The starting design was a nanobody modelled against ThiS, a bacterial protein of thiamine biosynthesis. It lay across the target's strands and neighbouring loops, using all three CDRs and a little framework. Every structure and outcome described here was computed, and none was measured in an experiment.

Target: MHLMVNGQEKELAAGSTVADLVADCGFRPGSVVVERNEEIVSGEAWRDVQLATDDVIEIVQFMGGGC

Starting design: QVQLVESGGGLVQAGASLRLSCAASGSSSFLYYAIFGWYRQAPGKQRELVAAINNETGYTNYADSVKGRFTISRDRAKNMVYLQMNSLKPEDTAVYYCNFERLSKGRLVESWGQGTQVTVSS

The predicted pose of the binder on its target:
Amino acid sequence: MHLMVNGQEKELAAGSTVADLVADCGFRPGSVVVERNEEIVSGEAWRDVQLATDDVIEIVQFMGGGC
Amino acid sequence: QVQLVESGGGLVQAGASLRLSCAASGSSSFLYYAIFGWYRQAPGKQRELVAAINNETGYTNYADSVKGRFTISRDRAKNMVYLQMNSLKPEDTAVYYCNFERLSKGRLVESWGQGTQVTVSS
């Protein structure tokens, strides 16, 4: 599936969660703040929130970079 | 609007300790999902990250130059962020800035304090 992460197109396996995306970007659990479609995803919910095609994801970290 | 006020800077000798404080004003619900950071800028140098903390999770990160000497912490009930600086060196001399960042409605919201001077003499 294709989605937008920090303004760039990214491809992930179907059924991927927010936790899977964060790990794929090289971030450790709890190290970033994630917004999906303009709504914050609590760190507790990352494993339970499934991503969908054309989702718009913003990830905030110290020092930028990552995905 | 989030306002940040730093305190705790001063002049100390090498090997001493200082504790910086950052008071954040704003609704606790808005501050909850923030990343707070301490940055520093020495004369003639670019501002650099010293330490950051995810206010929700407590996850911390440090610049290599301060690992083992500095500790960032937060008190969510008081909306305070701290930087404990131990074993200070002359190269730690800088203005230290508190920083606030979070996402809101698809964009980054950021605030900076005015800074507090830390001077470490040899």

Numbering runs sequentially along each chain and follows no antibody scheme. The binder's Ile35, Leu103 and Leu108 covered a strand surface that included the target's Val33 and Val60. CDR2 met the target's loop from Arg28 to Val32, while the CDR3 backbone hydrogen-bonded to the target's Glu35. The binder's Leu49, Ala52 and Asn61 gathered around the target's Phe62. Each candidate was compared with the parent sequence, meaning the best design so far, and all edits were to the binder.

The first candidate changed Ala52 to Phe in CDR2 and Arg107 to His in CDR3. The alanine had rested against the target's Phe62, and the arginine had grazed its Glu35. Predicted affinity was lower than the parent's. Phe52 reached both Phe62 and Met63, while His107 made no steady contact. The ring may have crowded its site, or the lost positive charge may have mattered.

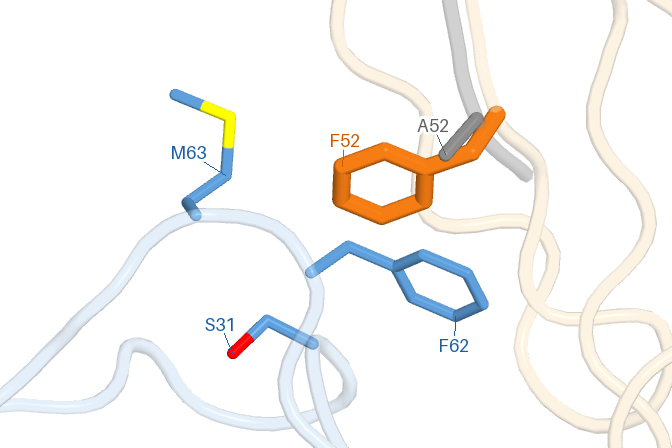
Ala52 to Phe beside the target's Ser31, Phe62 and Met63, with the old side chain gray, the new one orange and target residues blue. Each close-up shows one of several predicted models, with close polar atoms joined by dashes; the text follows the consensus of the predictions, so the two can differ.

Next came Tyr33 to Gly in CDR1 and Tyr59 to Ser in CDR2. Tyr33 had leaned on the target's Ile40 and Ser42, and Tyr59 on its Arg28, Gly30 and Ser31. Affinity probably sank far below the parent's. The model could not place this variant with confidence, plausibly because two broad packing surfaces had vanished at once.

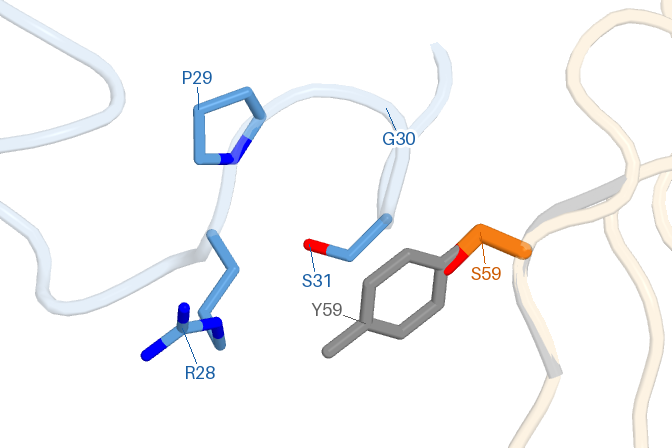
Tyr59 to Ser, laid onto the parent's pose, beside the target's Arg28 to Ser31.

Another candidate changed Tyr59 to Phe, on that same target loop, and Ser104 to Asn, where CDR3 brushed the target's Glu35. Given these edits, the binder was expected to bind about as well as before, and the parent stayed. Both new residues kept the old contacts, suggesting that the tyrosine's hydroxyl was dispensable.

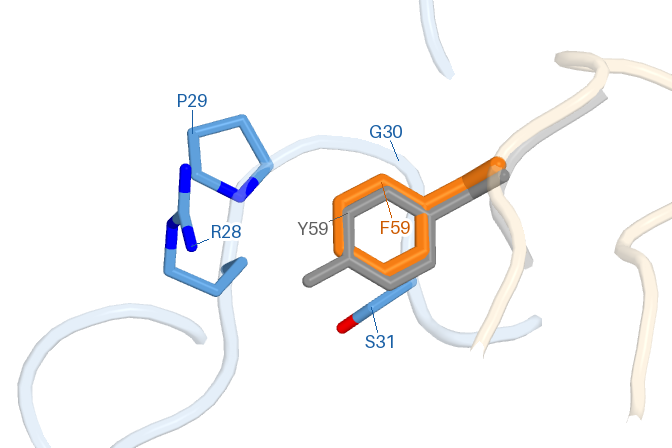
Tyr59 to Phe beside the target's Arg28 to Ser31.

Tyr59 to Asn, again facing the loop, was paired with Lys105 to Gln, whose backbone had hydrogen-bonded to the target's Glu35. Predicted affinity was far lower, and no reliable pose emerged. Losing the ring could have contributed, as could losing a positive charge near an acidic residue.

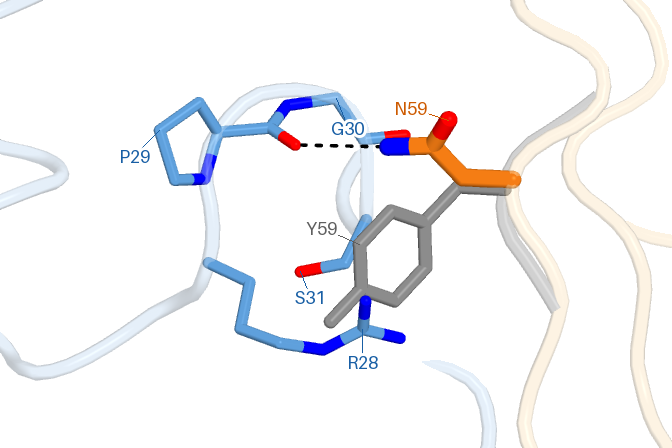
Tyr59 to Asn near the target's Arg28 to Ser31.

The next candidate changed Tyr33 to Val and Thr57 to Tyr. The tyrosine had covered the target's Ile40 and Ser42, and the CDR2 threonine had sat against its Gly30, hydrogen-bonding to the backbone. Affinity probably fell well below the parent's. With no trustworthy pose, neither the shrinkage at one site nor the added bulk at the other could be singled out.

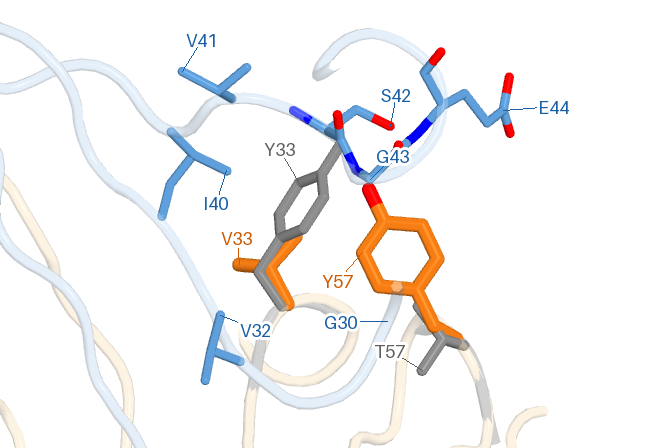
Thr57 to Tyr and Tyr33 to Val, laid onto the parent's pose, near the target's Gly30, Val32 and Ile40 to Glu44.

Tyr59 to Asn returned at the target's Arg28 loop, now with Ser104 to Asp at the fringe of its Glu35. The binder was predicted to bind worse. Asn59 hydrogen-bonded to Arg28 and still met Gly30 and Ser31, while Asp104 stayed peripheral. The binder's Asn61 and Thr60 backbone also bonded to Arg28, and its Leu103 lost the target's Ile59. The added hydrogen bonds apparently did not make up for the missing ring, the new acid near Glu35, or both.

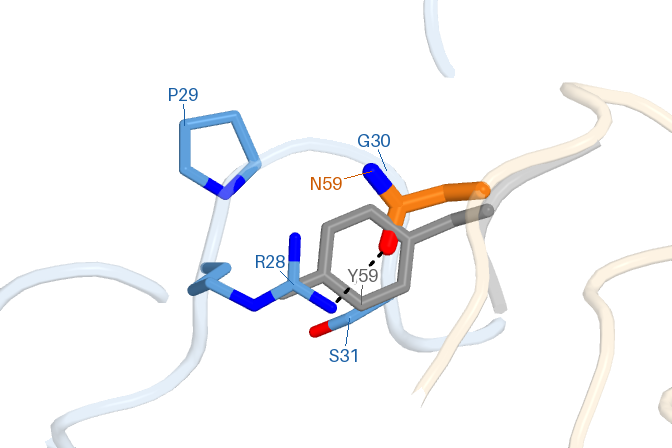
Tyr59 to Asn alongside the target's Arg28 to Ser31.

Then came Asn54 to Ile in CDR2 and Ser104 to Phe. The asparagine had hydrogen-bonded to the backbone of the target's Gly30 and Val32, while the serine had only skimmed Glu35. Predicted affinity was far higher, and this became the parent sequence. Ile54 packed against the target's Ser31 and Val32, Phe104 hardly touched Glu35, and Leu103 let go of the target's Ile59. Burying a nonpolar side chain may have been worth more than hydrogen bonds that water could also supply, although the two edits were never separated.

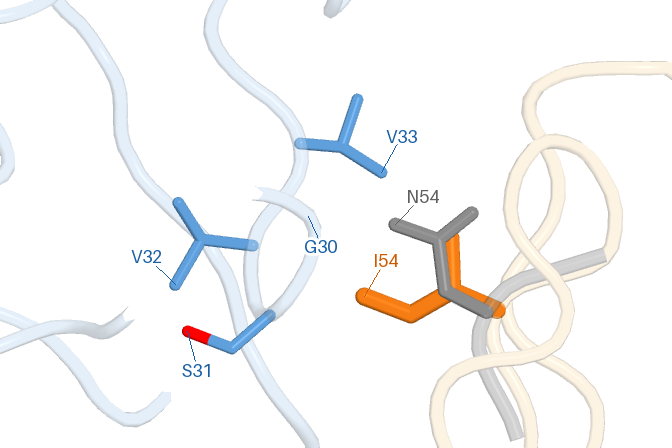
Asn54 to Ile beside the target's Gly30 to Val33.

On this new parent, a candidate changed Asn61 to Val, beside the target's Phe62, and Gly106 to Arg, where the backbone bonded to its Glu35. Affinity probably stayed level, and neither edit was kept. Val61 added contact with the target's Met63. Arg106 retained the backbone bond and reached the target's Glu38, Val56 and Glu58. More contact brought no evident gain, perhaps because ordering a flexible arginine carries a cost.

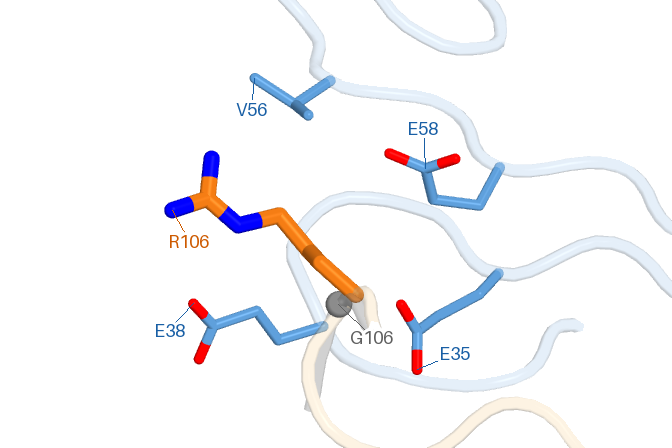
Gly106 to Arg among the target's Glu35, Glu38, Val56 and Glu58.

Ile35 to Lys in CDR1 came with Thr57 to Val. The isoleucine had packed on the target's Val33, Val60 and Gln61, and the threonine had bonded to its Gly30 backbone. So edited, the binder was expected to bind far worse, and its placement was uncertain. Lysine would bring a charge onto a greasy surface, and valine lacks threonine's hydroxyl, so either could have hurt.

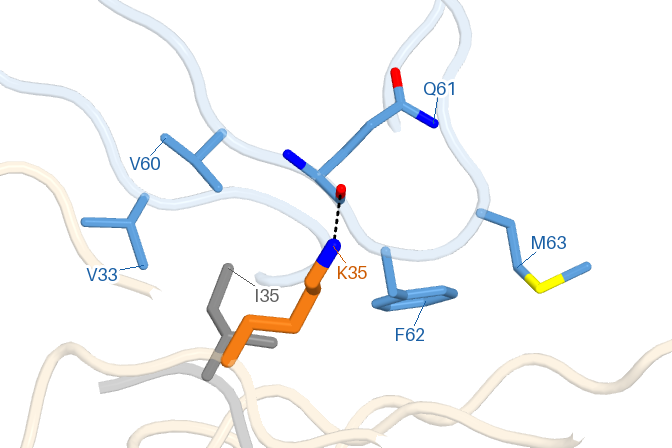
Ile35 to Lys near the target's Val33 and Val60 to Met63.

The following candidate changed Thr57 to Asp, at the target's Gly30, and Asn61 to Thr, at its Phe62. Computed affinity was much lower, with no dependable pose. Valine had been tolerated at position 61, so suspicion fell more on aspartate, which normally cannot donate a hydrogen bond to a backbone carbonyl.

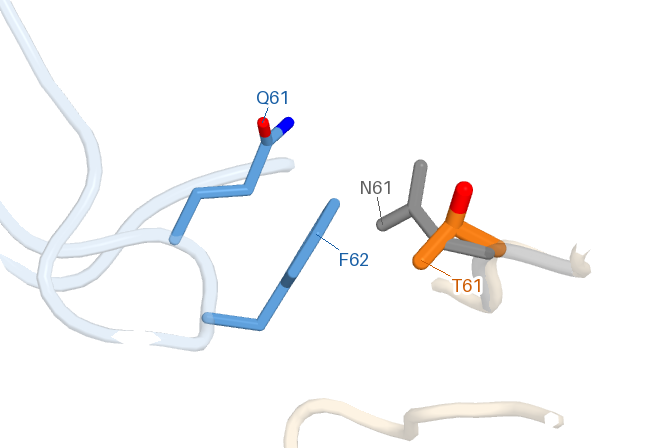
Asn61 to Thr, laid onto the parent's pose, beside the target's Gln61 and Phe62.

In CDR3, Leu103 to Lys was combined with Phe104 to Tyr. The leucine had spanned the target's Val33, Glu35, Glu58 and Val60, while the phenylalanine had grazed Glu35. Affinity probably dropped far below the parent's. Lys103 formed a salt bridge with Glu58 and kept Val60 but lost Val33 and Glu35, and Tyr104 remained marginal. The target's Phe62 gained contact with Tyr59 and lost it with Leu49. The salt bridge seemed a poor exchange for nonpolar packing.

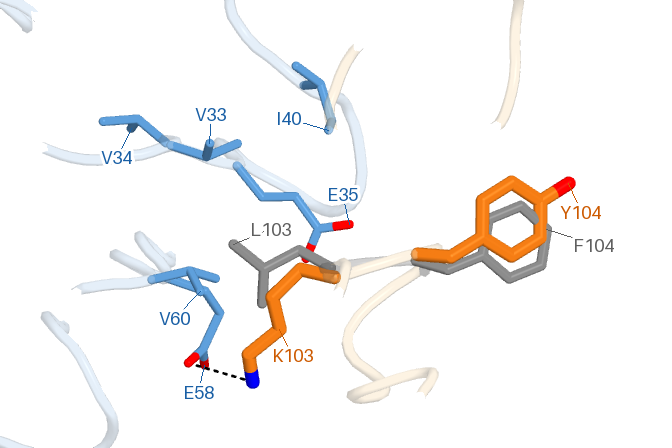
Leu103 to Lys and Phe104 to Tyr near the target's Val33 to Glu35, Ile40, Glu58 and Val60.

Next were Tyr59 to Lys, against the target's Arg28 loop, and Leu108 to Phe, where CDR3 rested on its Val60. The binder was predicted to bind much worse and could not be confidently positioned. Lysine may have been repelled by Arg28, or the larger phenylalanine may have fitted badly.

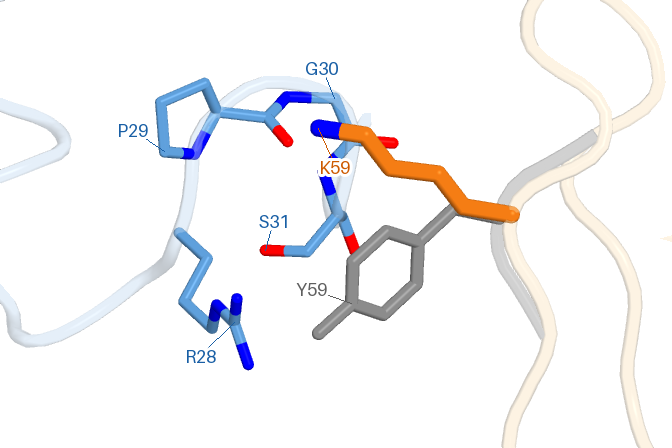
Tyr59 to Lys, laid onto the parent's pose, near the target's Arg28 to Ser31.

Tyr59 to Met, on the same loop, was tried with Lys105 to Gln, at the backbone bond to the target's Glu35. Predicted affinity was far lower, again without a settled pose. A flexible methionine may not substitute for a flat ring, but both candidates carrying Gln105 had lost their pose, so that edit was also suspect.

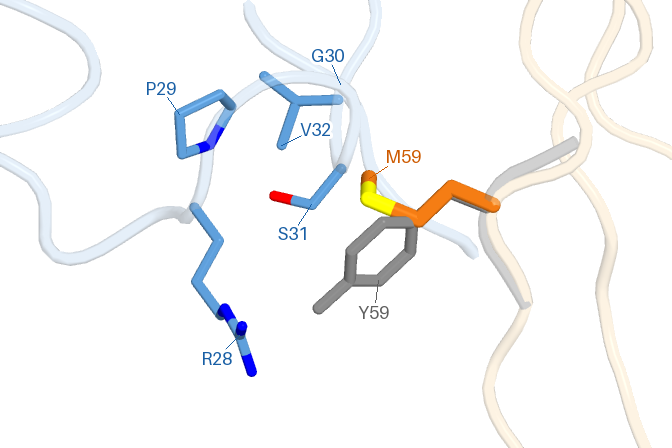
Tyr59 to Met, laid onto the parent's pose, near the target's Arg28 to Val32.

A further candidate changed Tyr59 to Ile on the target's Arg28 loop and Leu103 to Ile on its strands. Affinity probably sank far beneath the parent's. Ile59 kept Gly30 and Ser31 but lost Arg28, Ile103 lost Val33, and the binder's Leu49 left Phe62. Both replacements were hydrophobic, which suggested that shape mattered too.

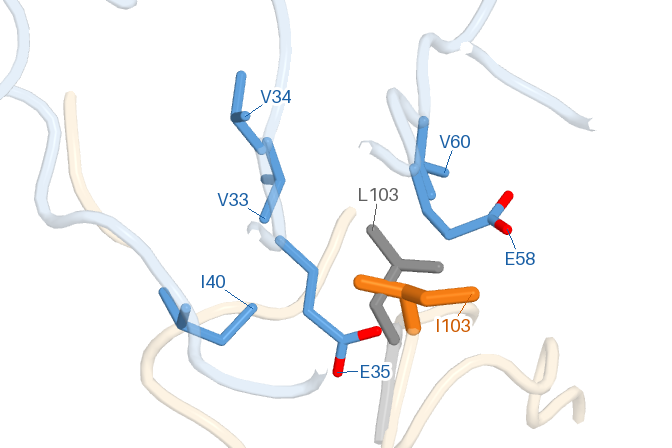
Leu103 to Ile near the target's Val33 to Glu35, Ile40, Glu58 and Val60.

The same two packing positions then received Tyr59 to Ala and Leu103 to Phe. With these, the binder was expected to bind far worse. Ala59 made only faint contact with the target's Gly30, Ser31 and Phe62. Phe103 gained the target's Ile59 but, like lysine and isoleucine, missed Val33. Leucine may have suited that spot best, though the stripped ring at position 59 could also explain the decline.

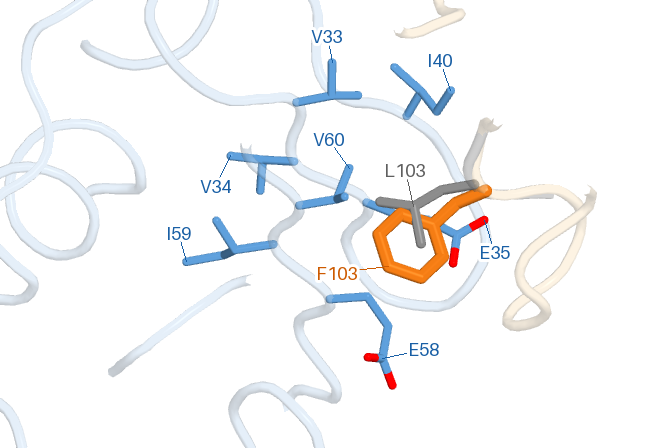
Leu103 to Phe near the target's Val33 to Glu35, Ile40 and Glu58 to Val60.

Another candidate changed Thr57 to Asn and, in CDR3, Glu101 to Ile. The threonine had packed on and bonded to the target's Gly30, and the glutamate had hydrogen-bonded to its Met63 backbone. Predicted affinity was higher, and both edits entered the parent sequence. Asn57 preserved the Gly30 bond, and Ile101 packed on Phe62 and Met63. The binder's framework Tyr39 now bonded to the Met63 backbone, and its Glu110 touched that residue. Replacing a charge beside two nonpolar side chains plausibly helped, though Asn57 may have shared the credit.

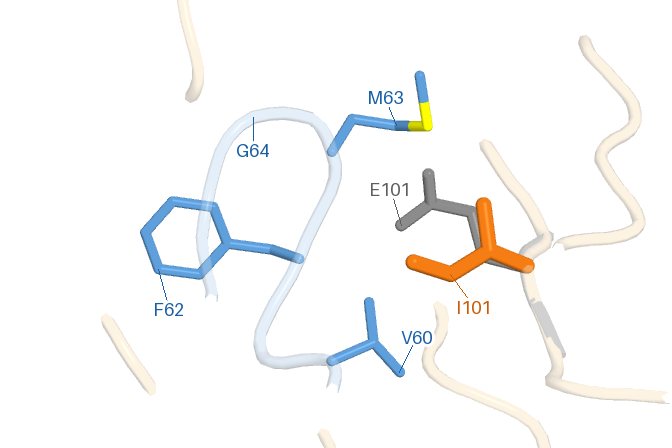
Glu101 to Ile beside the target's Val60, Phe62, Met63 and Gly64.

From there, Tyr59 to Gln was paired with Asn61 to Ser. In this parent the tyrosine lay on the target's Gly30 and Ser31, and the asparagine on its Phe62. Affinity probably fell far below the parent's, and no convincing pose was found. Both edits likely removed packing surface.

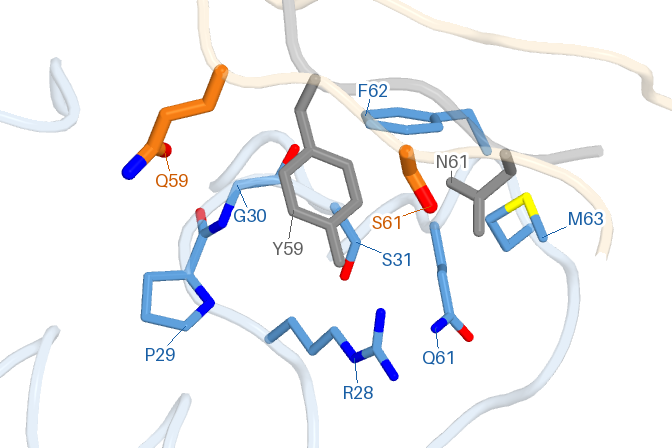
Tyr59 to Gln and Asn61 to Ser near the target's Arg28 to Ser31 and Gln61 to Met63.

Ile54 to Tyr came with Ile101 to Arg. The first isoleucine had packed on the target's Ser31 and Val32, the second on its Phe62 and Met63. The binder was predicted to bind far worse, and its position became uncertain. Tyrosine may have been too bulky, while arginine would have returned a charge to a nonpolar patch.

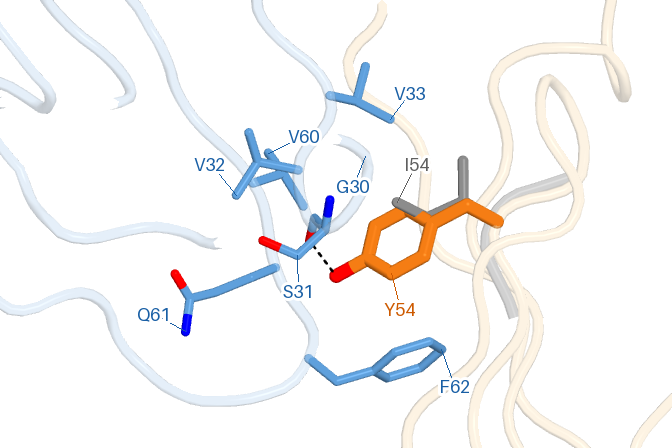
Ile54 to Tyr near the target's Gly30 to Val33 and Val60 to Phe62.

The best design overall therefore carried Asn54 to Ile, Thr57 to Asn, Glu101 to Ile and Ser104 to Phe. It had a confidently modelled interface and was predicted to bind far better than the start.

Final design: QVQLVESGGGLVQAGASLRLSCAASGSSSFLYYAIFGWYRQAPGKQRELVAAIINENGYTNYADSVKGRFTISRDRAKNMVYLQMNSLKPEDTAVYYCNFIRLFKGRLVESWGQGTQVTVSS

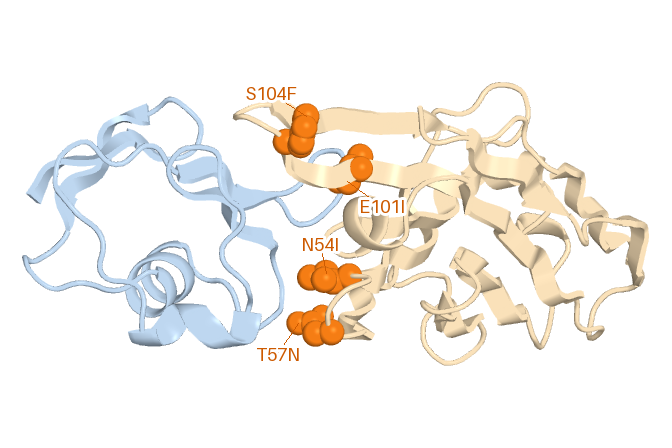
The whole final complex, with the target pale blue, the binder pale orange and the side chains that differ from the start as orange spheres.

For this target, the predictions favored well-fitted nonpolar side chains: binder Ile35 and Leu103 over the target's Val33 and Val60, Leu108 on Val60, Ile54 against Ser31 and Val32, and Ile101 against Phe62 and Met63. They favored an aromatic ring at binder position 59, a small hydrogen-bond donor such as Thr or Asn at 57, and keeping Tyr33 on the target's Ile40. In the final model, the backbone of binder residues 104 to 106 held the target's Glu35, with Phe104 retained for reasons its contacts did not establish. Since edits always came in pairs, each preference remained an inference. The predictions argued against charges at binder positions 35, 101 and 103, extra bulk at 52, 54 and 108, and giving up the ring at 59, even in exchange for new hydrogen bonds.